# Substitutions in a minibinder against a Cohnella N-acetyltransferase

A tryptophan on a helix of this Cohnella N-acetyltransferase was the most distinctive residue of the target site. Acidic side chains lay along the same helix, and nearby loops added further charged groups.

Target sequence: MPSIVLLDMSDPDIAEELWSLQHAAYREEAKLIGVPDLPPLKDTVKDLQTSRETFYGMIDASDGELTGALSTSSGSNGRIVICRVMVRPDRFRQRIGSRLLEHVLFHGQSPRQAKQSVYEVTAEARNIPAIRLYERYGFYRSETYHPLPGVAMIRFVRASSSTTSD

Starting minibinder, 80 residues: QSPQKRRFEYYAWRVRTIAEHGLPDEVRAVRNVLRPLKRLMRGNARILARLNRADRAIAAGEITAAEVQRRLDRIARLVP

All structures and effects described here came from computation, with none measured in an experiment. In the starting model, binder helix 1 lay against the target from E16 to R27 and reached the loop around target D90, while helix 2 met target D13, D63 and E65. Each step was made on the best design so far, called the reference, and compared with it. Substitutions always refer to the binder.

1. Status of R28M: predicted affinity fell far below the reference. R28, on binder helix 2, had formed a salt bridge with target D13, and the mutant could not be placed on the target with confidence. Methionine is long but uncharged, so the loss of that pairing was the likely cause.

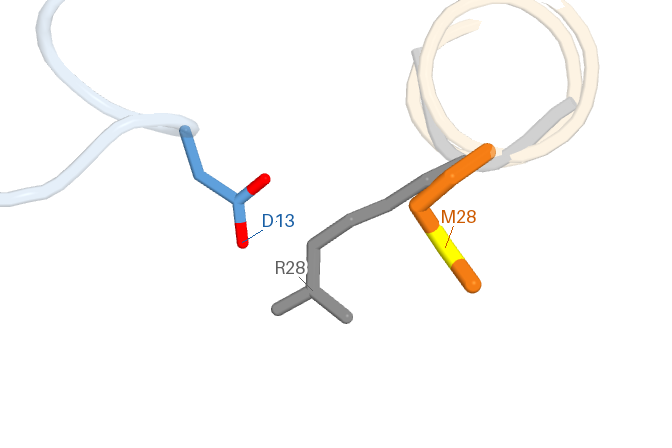
R28M beside target D13, with the old side chain in gray, the new one in orange and the target residue in blue. Dashes in these pictures mark polar contacts in a single prediction; some don't hold up in repeat predictions, and the text doesn't count them.

2. If I18L/L23K were made, binding would probably be severely compromised. Binder I18 had only grazed target E16 and W19, whereas L23, in the loop after helix 1, had rested against them. No reliable complex emerged. A charged lysine may have been a poor partner for the indole, but its effect could not be separated from that of I18L.

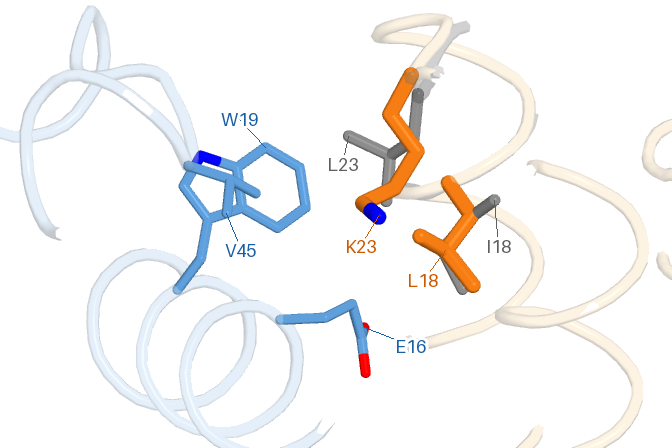
I18L/L23K with target E16, W19 and V45.

3. The I18Y/L23V mutant was expected to bind far less avidly than the reference. Unlike the isoleucine, binder Y18 lay against target W19 and hydrogen-bonded to target S20, while the shorter V23 kept its contact with target W19 but lost E16. The lost reach or the bulk of the tyrosine may have outweighed the new contacts.

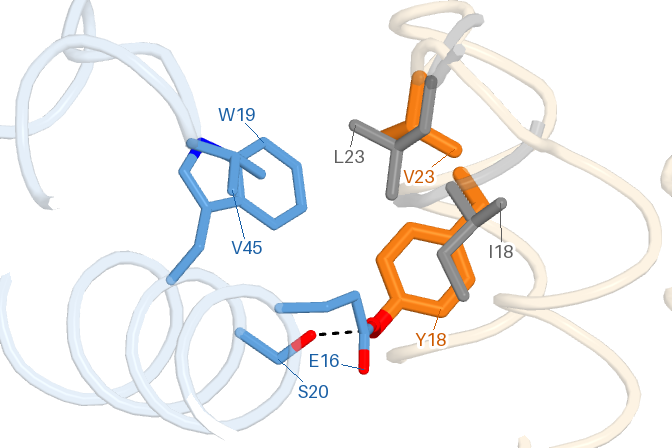
I18Y/L23V with target E16, W19, S20 and V45.

4. Status of R7E/R28E/R39L: computed affinity was greatly diminished. Binder R7, R28 and R39 had formed salt bridges with target D63, E65 or D13, and R39 had also hydrogen-bonded to the backbone of target D63. The mutant's placement was uncertain. Stripping positive charge and setting glutamates opposite an acidic surface plausibly turned attraction into repulsion, though no single substitution could be blamed.

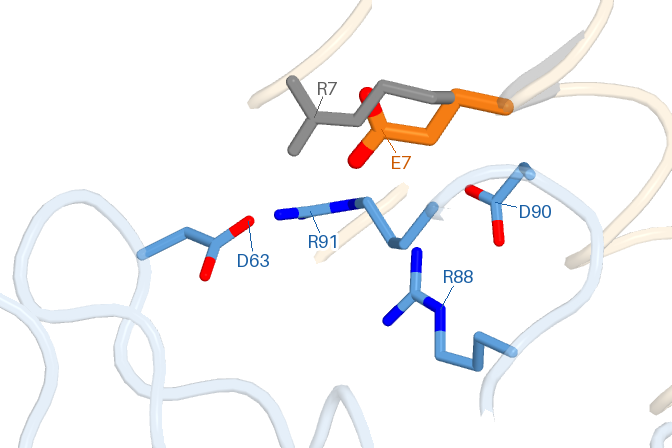
R7E, with the variant laid onto the earlier design's pose, near target D63, R88, D90 and R91.

5. With I18S/L23M/N32L, binding would probably be much weaker. The substitutions altered binder I18 and L23 beside target E16 and W19, and removed the amide through which binder N32 had hydrogen-bonded to target D13. Leucine cannot make that bond, but without a trustworthy model of the complex the cause remained open.

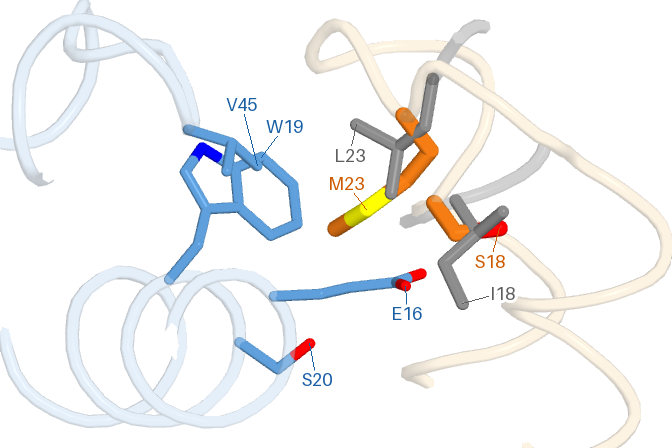
I18S and L23M with target E16, W19, S20 and V45.

6. The T17L mutant was predicted to bind more avidly, and it became the reference. On binder helix 1, threonine had touched only target W19, whereas leucine also reached target S20 and H23. The larger aliphatic side chain presumably covered the surface between the tryptophan and histidine rings more completely, and leucine also suits a helix better than threonine does.

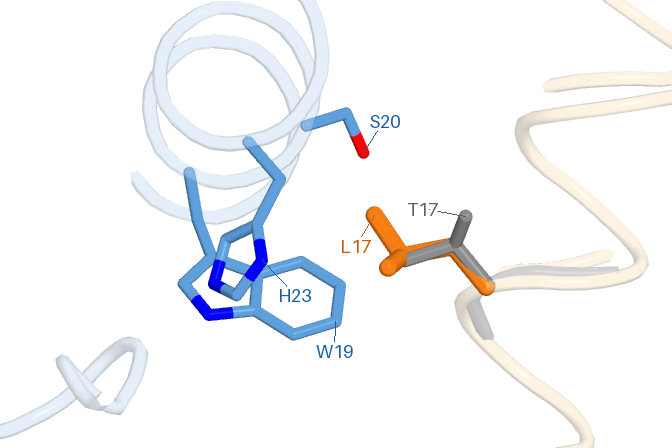
T17L with target W19, S20 and H23.

7. Status of R14H: modelled affinity dropped sharply. Binder R14 had formed a salt bridge with target E16 and a hydrogen bond with target S20. Histidine kept the serine contact but offered the glutamate only a hydrogen bond, and binder Y11 lost its bond to target R88. A short, mostly neutral ring seemed a poor replacement here, and it may have shifted the neighbouring contacts.

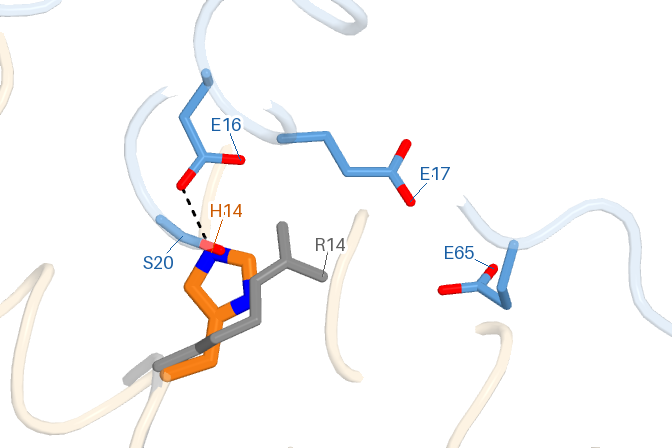
R14H with target E16, E17, S20 and E65.

8. If R7W were made, binding would probably be badly compromised. In the current reference, binder R7 lay against target D90 and near the like-charged target R91. Tryptophan removed that possible repulsion, yet no convincing binding arrangement was found. The indole may have been too bulky for this polar loop.

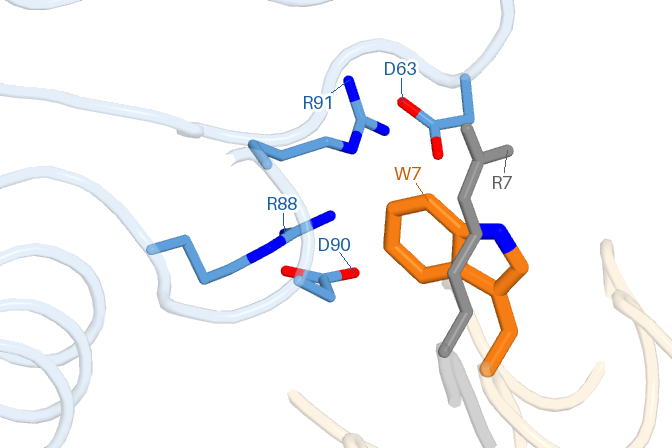
R7W with target D63, R88, D90 and R91.

9. The R14Y mutant was expected to bind much less avidly than the reference. It gave up the arginine that had engaged target E16 and S20, and its position on the target was unresolved. Together with R14H, this suggested that a rigid ring could not stand in for a flexible cation beside these acidic residues.

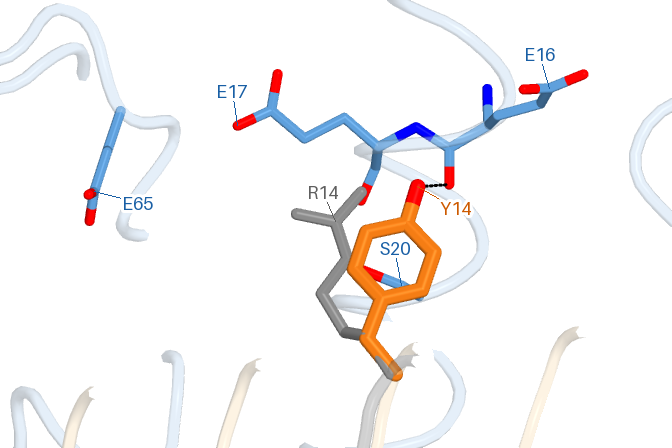
R14Y with target E16, E17, S20 and E65.

10. Status of Y11N/W13F/R53E: predicted affinity improved, and all three substitutions were carried forward. Binder position 11 traded a hydrogen bond with target R88 for one with target E65. Binder F13 covered target H23, A24 and R27 as the tryptophan had, so a smaller ring apparently sufficed. Position 53, on binder helix 3, made no persistent target contact before or after. The contacts did not reveal the source of the gain.

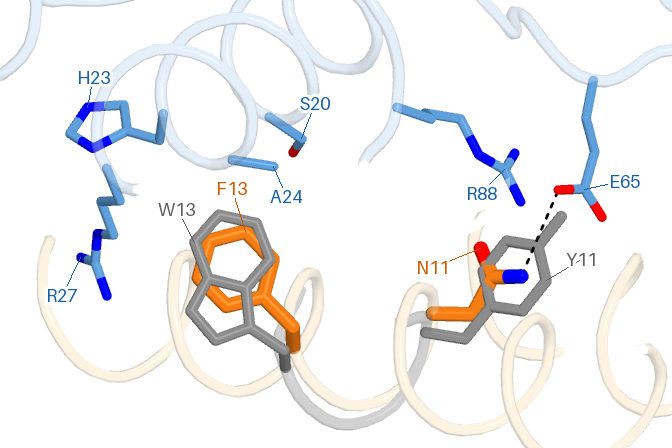
W13F and Y11N with target S20, H23, A24, R27, E65 and R88.

11. If R7T/N11Y were made, binding would probably be improved, and this design became the reference. Binder T7 hydrogen-bonded to target D90 and removed a positive charge from beside target R91. The restored Y11 bonded to target R88 again in place of E65. Elsewhere, binder R14 gained a hydrogen bond to target S20 and a salt bridge to target E65, while binder R16 came close to target R27. A small, neutral hydroxyl plausibly suited the loop, but the credit belonged to the pair.

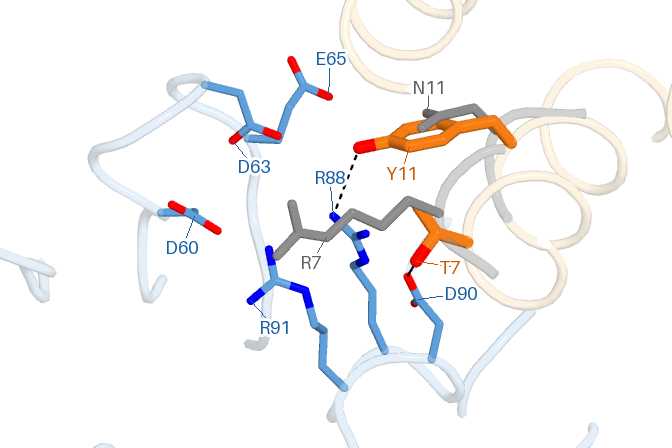
R7T/N11Y with target D60, D63, E65, R88, D90 and R91.

12. The L17E/A29L mutant was predicted to bind less avidly than the reference. Binder E17 still touched target W19 and gained a salt bridge with target R27, but it lost the packing against target S20 and H23. Binder L29 settled against target E16, which alanine had hardly reached, and binder R14 lost its hydrogen bond to target S20. Given T17L, nonpolar coverage was probably worth more than the new charge pair, although A29L may have contributed.

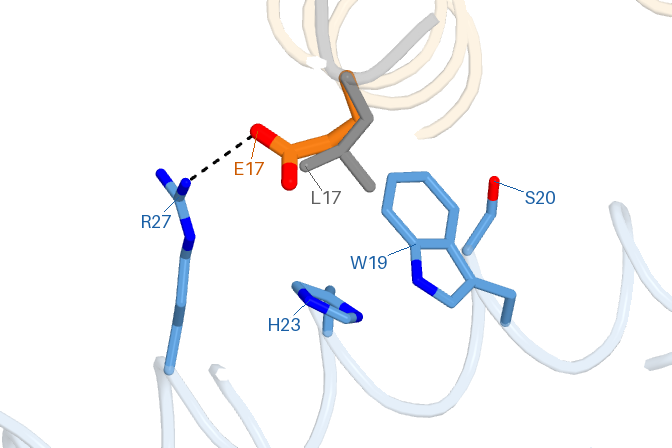
L17E with target W19, S20, H23 and R27.

13. Status of R16D: computed affinity was essentially retained, and the reference stayed. The substitution removed the like-charge approach of binder R16 to target R27, but the aspartate found no lasting partner. Binder R14 lost its packing against target E17, and target E16 switched its salt bridge from binder R14 to R28. These gains and losses may have cancelled.

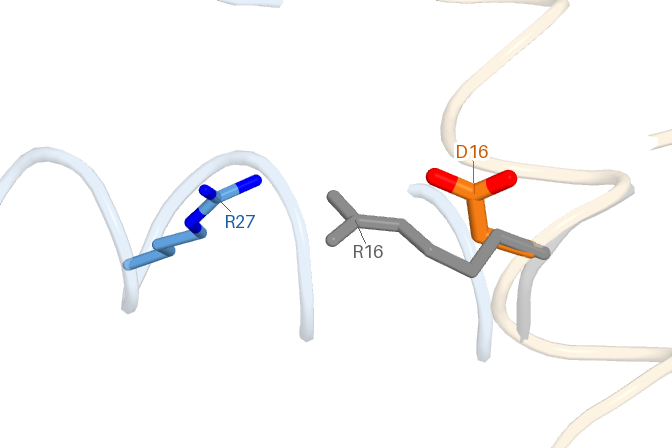
R16D with target R27.

14. If Y10F/R39H were made, binding would probably be about the same, so the pair was not kept. Binder F10 lay against target A24, R88 and D90 just as tyrosine had, suggesting that the ring mattered more than the hydroxyl. Binder H39 preserved the contact with target D63 and added a hydrogen bond to the backbone of target S62. Binder R16 also no longer sat near target R27, with no evident net benefit.

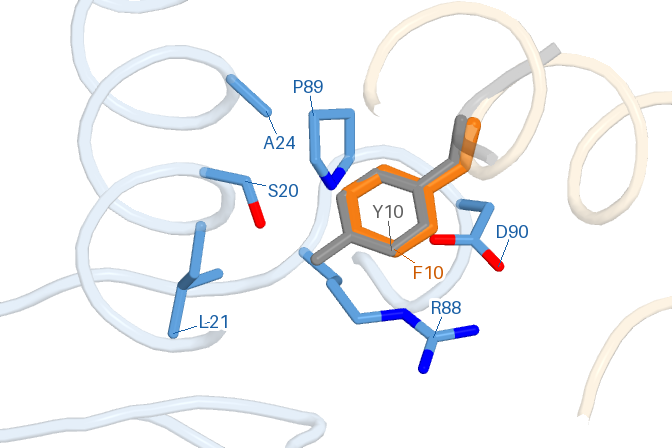
Y10F with target S20, L21, A24, R88, P89 and D90.

15. The R14G/N32Y mutant was expected to bind about as well as the reference, which remained unchanged. Glycine gave up the salt bridges to target E16 and E65 and the packing against target E17, and it scarcely reached target S20. Binder Y32 replaced a hydrogen bond to target D13 with packing against target D13 and E17 and a hydrogen bond to the latter. Binder Y10 gained contact with target P89, and binder Y11 bonded to target E65 and leaned on target R88, while binder R39 left target D63. The new contacts may have offset the missing arginine, and glycine may have left room that histidine and tyrosine had not.

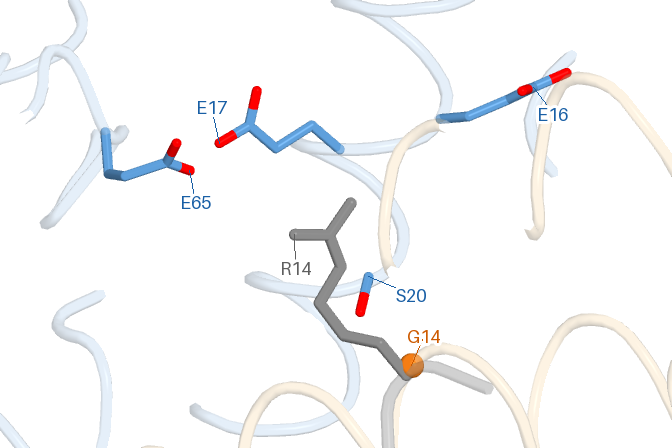
R14G with target E16, E17, S20 and E65.

The best design overall came from step 11. It carried R7T/W13F/T17L/R53E relative to the start, had a confidently modelled interface, and was predicted to bind far better.

Final sequence: QSPQKRTFEYYAFRVRLIAEHGLPDEVRAVRNVLRPLKRLMRGNARILARLNEADRAIAAGEITAAEVQRRLDRIARLVP

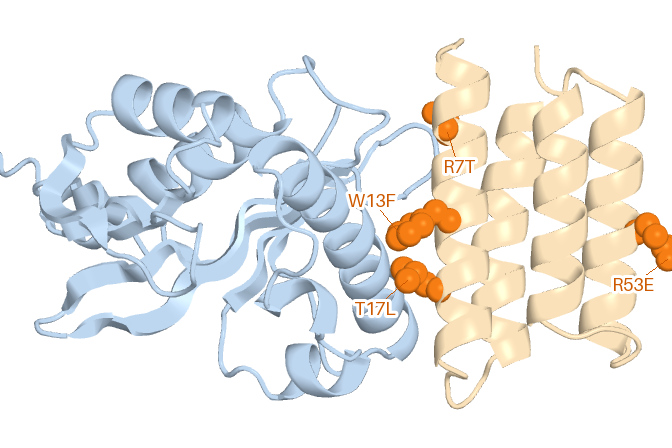
The whole final complex, with the target in pale blue, the binder in pale orange and the side chains that differ from the start as orange spheres.

The predictions favored a binder with a nonpolar centre and polar edges. Leucine at binder position 17, the only substitution that helped when made alone, covered target W19, S20 and H23, and binder H21 and L23 also met the tryptophan. Aromatic rings at binder positions 10 and 13 lay around target A24, and phenylalanine appeared adequate at either. Toward the target's D90 and R88, the favored combination was a small polar residue at binder position 7 with tyrosine at 11.

Against the acidic residues, the models favored binder R28 facing target D13, with a hydrogen-bonding side chain at binder position 32. Arginine was preferred at binder position 14, and its loss was tolerated only as glycine accompanied by N32Y. Binder positions 16 and 39 seemed more permissive. The predictions argued against removing the positive charge at binder position 28, placing tryptophan at 7 or putting an aromatic ring at 14. Less certainly, since these came in combination, they also disfavored glutamate at 17 and changing I18 and L23 together.